# Editing a minibinder against N-acetylglutamate synthase

The target is N-acetylglutamate synthase from Rhodobacterales.

Target sequence: MSAAPGLTVAEAIDAADLDAVRDLCREYRAFLAALPAPDCDAVLHGYAPPVFDRLLDTLAQDHARPRGCLKLARQNGKPVGCGMARTLTPGVAEIKRLYVRPAARGTGTGRALMTALIDTCRTDGFARIVMDTGKPMAPAARLYLSLGFRTRGPYHDLPPDVAARMVFFEMDL

Starting binder: DDDDFLSEEDAKEYKKALKKLKDFIKKNFGDEIPDDPSKLTPEQREELKRLLRALFSFFFGNYILNLTDKNILFYAKLVQ

Computed backbone of the complex, before any changes:
């Protein structure tokens, strides 16, 4: 059994849950900002403070069931990770902002979050999940491949030099 | 636990690196990491950078994080 005792994953619903997810998203952005150029520049541009603040303000609305979902992982009551999904196109969900705090990595938390996201998207009738990640985050690919994702080409319109620094995944449900 | 971003072997090495960092933090700062980076000696700062880079190399490969005086304590607090 891979998951640590005391680990829970649930939909983020109440104000305390949503505030915890916002804090985890801020931590995620801070990790991306610490990458060397050009990877930090591309990510910081997409998450410039006004855009990022608006994203955090509307998280619950943007990821409401059944067109999305928002998951929070807690270990012994303490928030340790999050992940979310939204409708990209009919029948296709996009997973974004999967993040696990460093102290909780290597404990099955990332797998538990991904499993919850996948199960919810399946229950809500999606046919496919897509996601992307920057190449500096290559270790995360192990988890996605082990869950049944496969690599694919870009599903966004991106400049070729940006796309070349990313990896894209998909999974049929 | 190879299914949380890391192979089984890398997860074992990650846990060792995490323990070294947590032990360093406990020894030098106890349960409360300072908010003010001027509270770190140069030796503490350099060792903290080394331990943080070693830990996060598991997720960034050959990338060296841009650890600064301003952000180093932020990252140290994430492992508590």
């Amino acid at each position: 059994m891979s998951a640590a005792p005391g680990l829970t994953v649930a939909e983020a619903i109440d104000a305390a849950d949503l505030d915890a997810v916002r804090d985890l998203c801020r931590e995620y952005r801070a990790f991306l900002a610490a990458l060397p150029a050009p990877d930090c520049d591309a990510v910081l541009h997409g998450y410039a403070p006004p855009v990022f603040d608006r994203l955090l303000d509307t998280l619950a609305q943007d990821h409401a069931r059944p067109r999305g979902c928002l998951k929070l992982a807690r270990q012994n009551g303490k928030p340790v990770g999050c992940g979310m999904a939204r409708t990209l196109t009919p029948g296709v969900a996009e997973i974004k902002r999967l993040y696990v705090r460093p102290a909780a990595r290597g404990t099955g938390t990332g797998r538990a979050l991904m499993t919850a996201l996948i199960d919810t998207c399946r229950t809500d009738g999606f046919a496919r999940i897509v996601m992307d990640t920057g190449k500096p985050m290559a270790p995360a690919a192990r988890l996605y491949l082990s869950l049944g994702f496969r690599t694919r080409g870009p599903y966004h319109d991106l400049p070729p030099d940006v796309a070349a620094r990313m990896v894209f995944f998909e999974m049929d449900l | 636990d190879d299914d949380d971003f890391l192979s089984e072997e890398d997860a074992k090495e990650y846990k060792k690196a995490l323990k070294k960092l947590k032990d360093f933090i406990k020894k030098n700062f106890g349960d409360e990491i300072p908010d003010d980076p001027s509270k770190l000696t140069p030796e503490q700062r350099e060792e903290l950078k080394r331990l943080l880079r070693a830990l996060f190399s598991f997720f960034f490969g050959n990338y060296i994080l841009n650890l600064t005086d301003k952000n180093i304590l932020f990252y140290a607090k994430l492992v508590q």

All structures and outcomes here come from computer predictions, and none has been measured.

## Asp4→Glu

With the starting binder as the baseline, what does lengthening an acidic side chain in its opening loop do?

Result: Predicted affinity is essentially unchanged, so the baseline stays. Asp4 hydrogen-bonds to the target's backbone at Gly106, Thr107, Gly108 and Gly110. Glu4 instead forms a salt bridge with the target's Arg111 and hydrogen bonds with Arg142, Leu143 and Ser146. One polar network apparently substitutes for another.

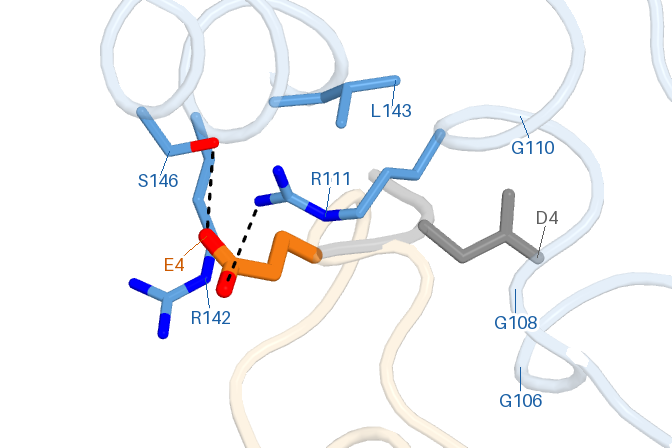
Asp4→Glu near the target's Gly106, Gly108, Arg111 and Arg142, with the old side chain gray, the new one orange and target residues blue. These views use one predicted model apiece and draw its polar contacts as dashes; the text counts only contacts that most of the models share.

## Tyr63→Leu/Asn66→Asp

How does a candidate fare with two edits in the loop between the binder's second and third helices?

Result: The calculation disfavors it. Leu63 still lies against the target's Pro36, Asp39 and Pro136, but cannot make tyrosine's hydrogen bond to Asp39. Asp66 keeps a backbone hydrogen bond with the target's Ala34 while losing its packing there. Either edit could be responsible.

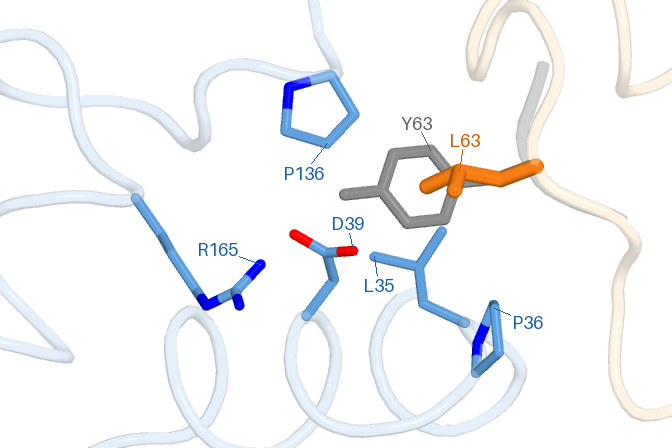
Tyr63→Leu beside the target's Pro36, Asp39 and Pro136.

## Phe60→Asn/Leu65→Val

Can the same loop take two smaller side chains?

Result: These edits are predicted to weaken binding. Phe60 rests on a greasy patch formed by the target's Phe31, Leu35 and Met137, whereas the small, polar Asn60 loses Phe31 and only grazes the others. Val65 retains leucine's contact with the target's Ala34. Position 60 is thus the likelier cause, though it is not isolated here.

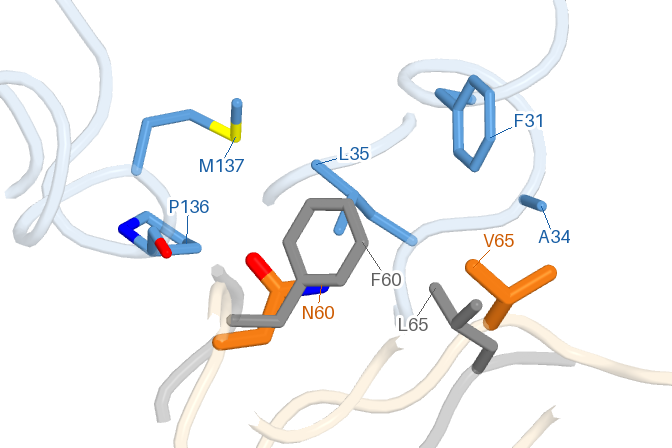
Phe60→Asn/Leu65→Val with the target's Phe31, Ala34, Leu35 and Met137.

## Lys22→Arg/Phe59→Leu

What about exchanging a basic residue in the first helix and a hydrophobic one in the second?

Result: Predicted affinity increases, and this candidate becomes the baseline. Lys22 has no consistent target contact, and Arg22 just brushes the target's Ala103. Leu59 packs against the target's Arg105, as phenylalanine did. Elsewhere, the binder's Phe5 gains Arg105 and its Leu65 gains the target's Phe31 and Leu35. The binder may sit more snugly, but neither edit can be credited alone.

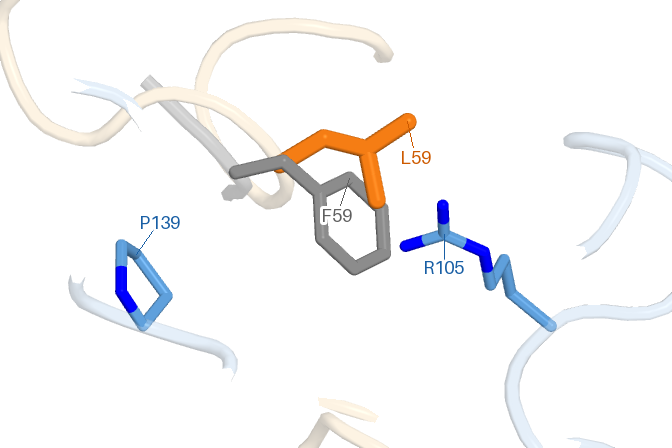
Phe59→Leu near the target's Arg105 and Pro139.

## Tyr75→Phe

What happens when a ring in the third helix loses its hydroxyl?

Result: The edit is predicted to strengthen binding and is carried forward. Tyr75 hydrogen-bonds to the backbone of the target's Ala30 and packs against Phe31. Phe75 gives up that bond but contacts Ala30, Phe31 and Ala34, while the binder's Val79 reaches the target's Pro102. On this nonpolar helix face, broader packing seems worth more than the hydrogen bond.

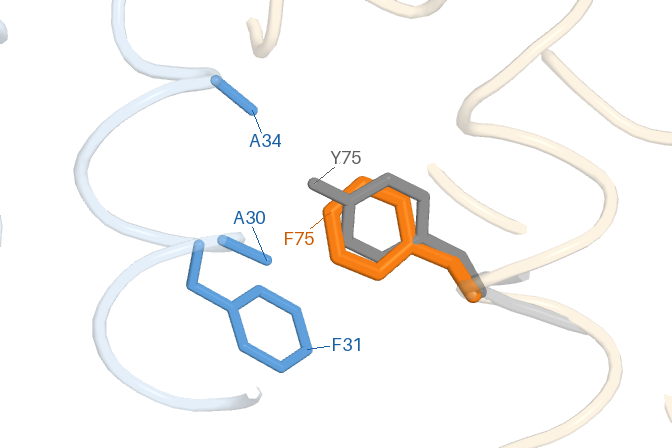
Tyr75→Phe against the target's Ala30, Phe31 and Ala34.

## Ile64→Glu

Does it matter if a hydrophobic loop residue becomes charged?

Result: The calculation has no real preference, and the baseline stays. Both side chains merely skim the target's Pro36, so the charge can probably remain in water.

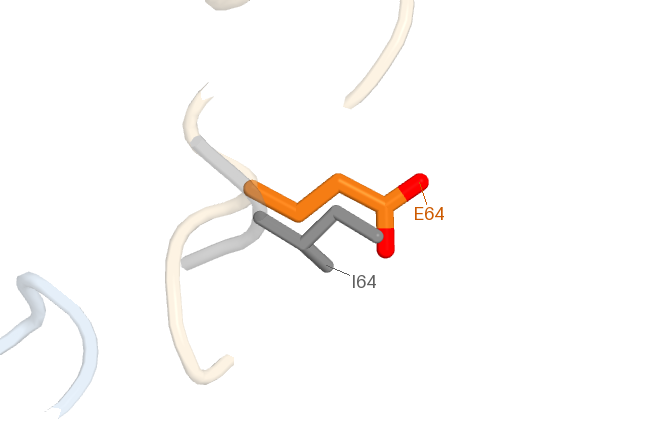
Ile64→Glu, with no target residue close enough to be drawn.

## Leu6→Phe

What does an aromatic ring do in the opening loop?

Result: Predicted binding holds about level, and Leu6 remains. Both residues hydrogen-bond to the target's Arg142 through their own backbone, an interaction that needs no particular side chain.

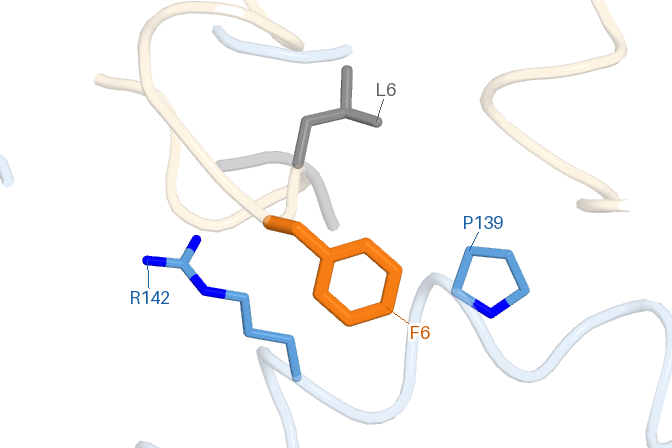
Leu6→Phe near the target's Pro139 and Arg142, with the old binder laid onto the new pose.

## Asp3→Phe/Asn66→Asp

Suppose one loop loses a negative charge and another gains one?

Result: This pair is expected to hurt. Asp3 hydrogen-bonds to the backbone of the target's Gly108, while Phe3, lacking a polar group, only brushes Gly106 and Gly108. Asp66 preserves the backbone bond with the target's Ala34. The lost bond offers one explanation, but Asn66→Asp may also contribute.

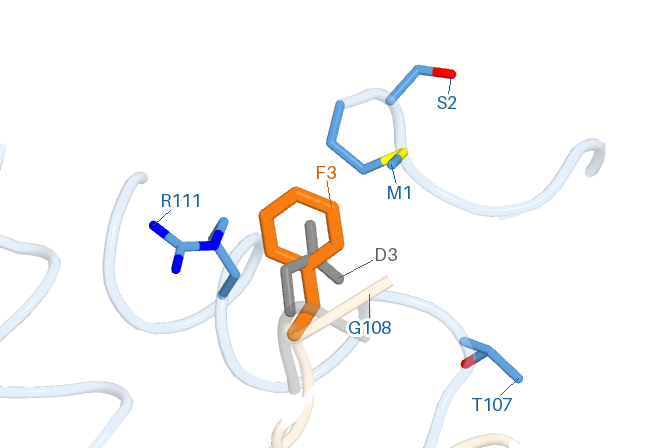
Asp3→Phe near the target's Thr107, Gly108 and Arg111.

## Leu18→Phe

How does a larger hydrophobic residue in the first helix compare?

Result: Predicted affinity hardly moves, so the edit is not kept. Leu18 lightly touches the target's Pro102 and Ala103, and Phe18 packs against both. The binder's Leu78 also gains Pro102. Extra contact evidently need not improve a prediction.

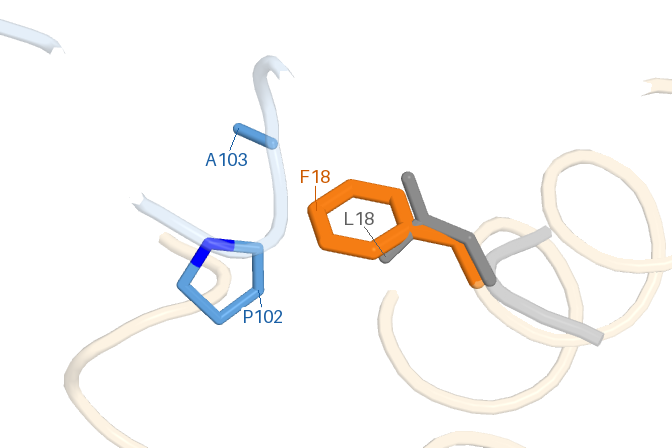
Leu18→Phe beside the target's Pro102 and Ala103.

## Leu6→Phe/Asn66→Asp

What follows when these two familiar edits are combined?

Result: Predicted affinity decreases. Phe6 now loses its backbone bond to the target's Arg142, and the binder's Asp4 and Phe5 lose the target's Gly110 and Val100, respectively. Because Leu6→Phe alone was neutral, suspicion falls on Asn66→Asp, which has been disfavored with every partner edit. Its backbone bond with the target's Ala34 survives, so its own contacts do not explain why.

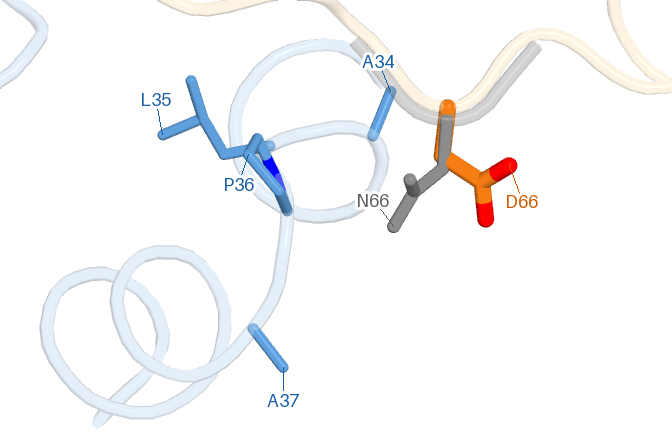
Asn66→Asp near the target's Ala34, Leu35 and Pro36.

## Leu6→Tyr/Val79→Phe

What if both ends of the binder receive aromatic rings?

Result: The calculation strongly disfavors this candidate. Tyr6 packs against the target's Ala138 and Pro139 instead of bonding to Arg142, and the binder's Phe5 loses the target's Val100 and Ala140. Phe79 contacts the target's Pro102, as valine did. A displaced opening loop or crowding at position 79 could be the cause, and the pair cannot separate them.

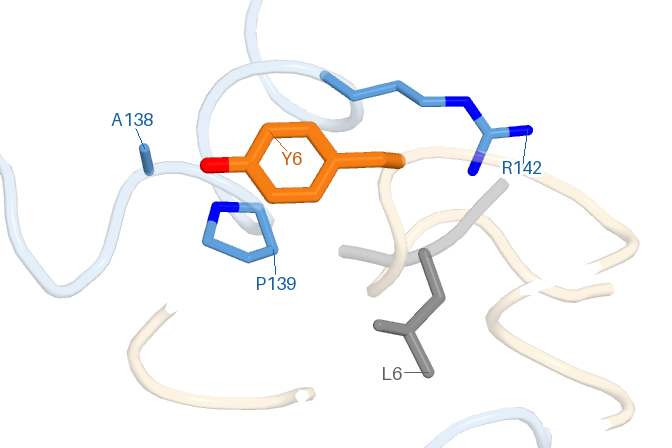
Leu6→Tyr near the target's Ala138, Pro139 and Arg142, with the old binder laid onto the new pose.

## Ala11→Val/Phe75→Tyr

How does a bulkier residue in the first helix fare alongside a restored hydroxyl at position 75?

Result: Binding is predicted to weaken. Val11 sits closer to the target's Gly106 than alanine did, while the binder's Asp4 loses its bond there. Tyr75 regains its hydrogen bond to the target's Ala30 but gives up packing against Ala30 and Ala34. This agrees with the earlier preference for phenylalanine, although Val11 may add to the cost.

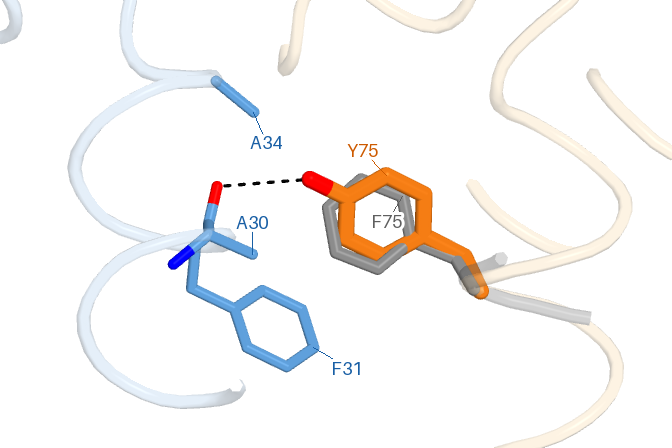
Phe75→Tyr with the target's Ala30, Phe31 and Ala34.

## Tyr63→Phe

What does removing a hydroxyl do at this loop position?

Result: It makes little difference to predicted binding, and Tyr63 stays. Both rings pack against the target's Asp39 and Pro136. The starting design's hydrogen bond to Asp39 is already absent from this baseline, so the hydroxyl probably has little to contribute.

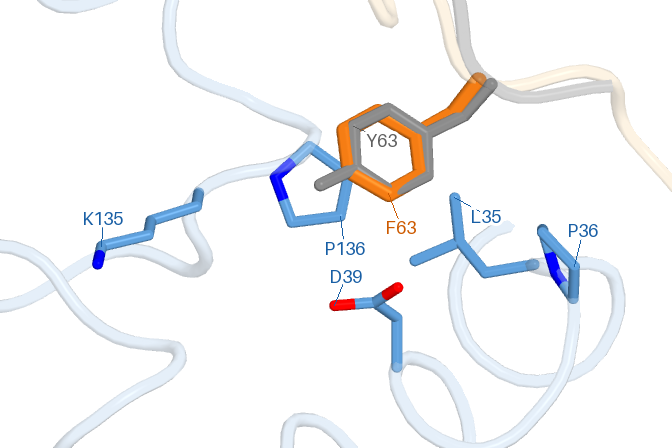
Tyr63→Phe near the target's Pro36, Asp39 and Pro136.

## Tyr14→Glu/Phe56→Trp

What comes of an acid in the first helix and a larger ring in the second?

Result: Predicted affinity falls sharply, and the binder can no longer be placed reliably on the target. In the baseline, Tyr14 hydrogen-bonds to the backbone of the target's Pro102 and packs against Pro102 and Arg105. Phe56 contacts the target's Phe31 and Pro102. Glutamate may fail to replace the ring, or tryptophan may be too large, but no trustworthy new contacts are available to decide.

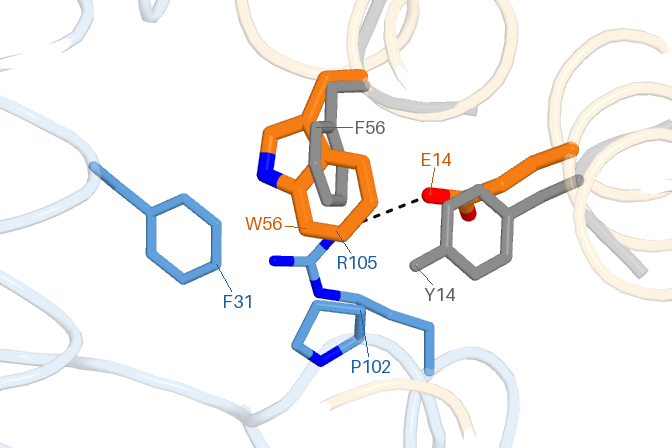
Tyr14→Glu/Phe56→Trp with the target's Phe31, Pro102 and Arg105.

## Leu6→Gln/Asp10→Glu

What about a polar residue in the opening loop and a longer acid in the first helix?

Result: The calculation favors this candidate, making it the baseline. Gln6 packs against the target's Arg142, whose hydrogen bond to the binder's backbone passes from position 6 to Asp4. Glu10 just reaches Arg142, where Asp10 had no stable contact. The binder's Phe5 trades the target's Val100 and Ala140 for Gly106. Polar and acidic neighbors plausibly suit an arginine, though the two edits' shares are unknown.

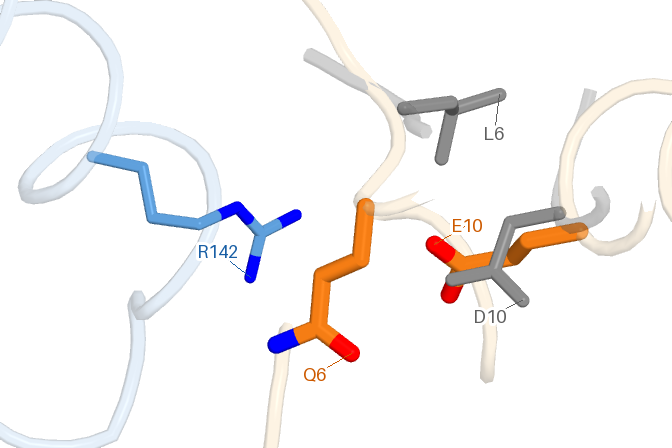
Leu6→Gln/Asp10→Glu near the target's Arg142, with the old binder laid onto the new pose.

## Phe60→Met

Can a flexible hydrophobic side chain stand in for this loop's ring?

Result: The edit is expected to hurt binding. Phe60 contacts the target's Phe31 and Met137, whereas Met60 keeps Met137 and exchanges Phe31 for Leu35. Asparagine here also lost Phe31, which suggests that the aromatic contact matters beyond simple hydrophobicity.

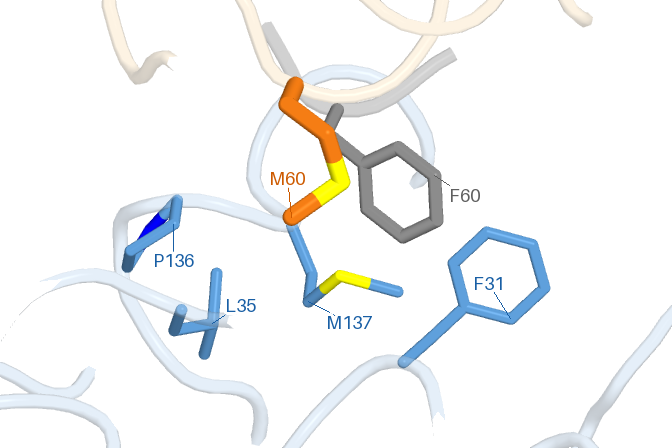
Phe60→Met among the target's Phe31, Leu35, Pro136 and Met137.

## Leu18→Met/Phe60→Met

Does a second methionine, in the first helix, change the picture?

Result: This candidate is also disfavored against the baseline. Met18 packs against the target's Pro102, where Leu18 only grazed Ala103, but Met60 again misses the target's Phe31. Phe60→Met is disfavored alone, so it probably accounts for the decline.

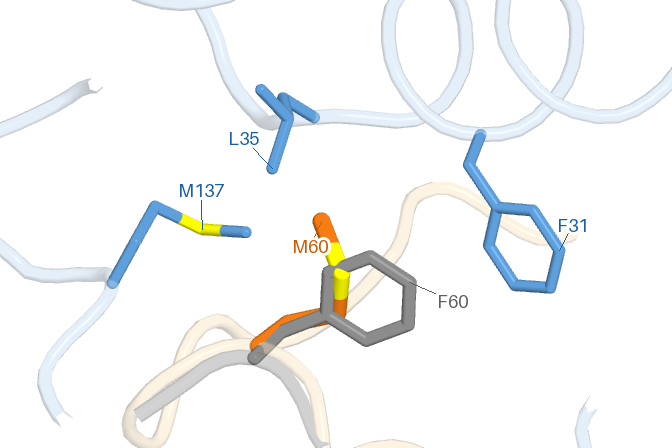
Phe60→Met beside the target's Phe31, Leu35 and Met137.

## The final design

The best design carries Leu6→Gln/Asp10→Glu/Lys22→Arg/Phe59→Leu/Tyr75→Phe. The calculation strongly favors it over the start and models its interface with confidence.

Final binder: DDDDFQSEEEAKEYKKALKKLRDFIKKNFGDEIPDDPSKLTPEQREELKRLLRALFSFLFGNYILNLTDKNILFFAKLVQ

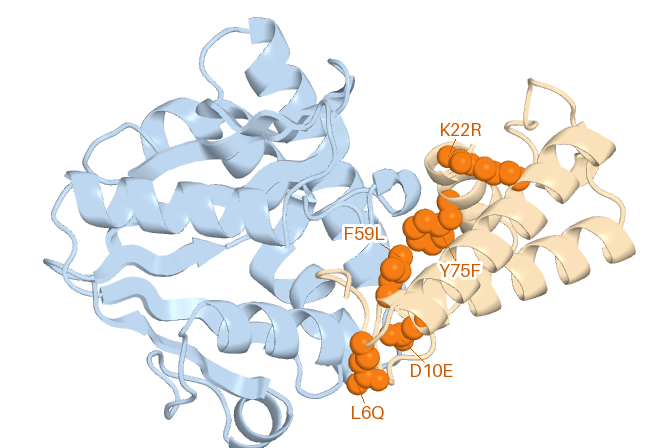
The final complex, with the target pale blue, the binder pale orange and side chains that differ from the start as orange spheres.

## What this target wants

The predictions favor hydrophobic coverage of the target's Ala30, Phe31, Ala34 and Leu35, supplied by the binder's Phe56, Phe60, Leu65, Phe74, Phe75 and Leu78. Single edits give the clearest evidence: phenylalanine is preferred over methionine at 60 and over tyrosine at 75. Position 63 accepts either tyrosine or phenylalanine, while Asn66 holds a backbone bond to the target's Ala34.

Around the target's Pro102 and Arg105, the favored design uses Tyr14 for packing and a hydrogen bond, with Leu59 and Val79 adding nonpolar contact. The target's arginines appear to suit acidic and polar partners: the binder's Asp3 pairs with Arg111, Asp4 pairs with Arg105, and Gln6 and Glu10 lie by Arg142.

The predictions argue against losing the ring at binder position 60, placing aspartate at 66, and above all the pairs Tyr14→Glu/Phe56→Trp and Leu6→Tyr/Val79→Phe. They show no gain from more bulk at 18 or a charge at 64.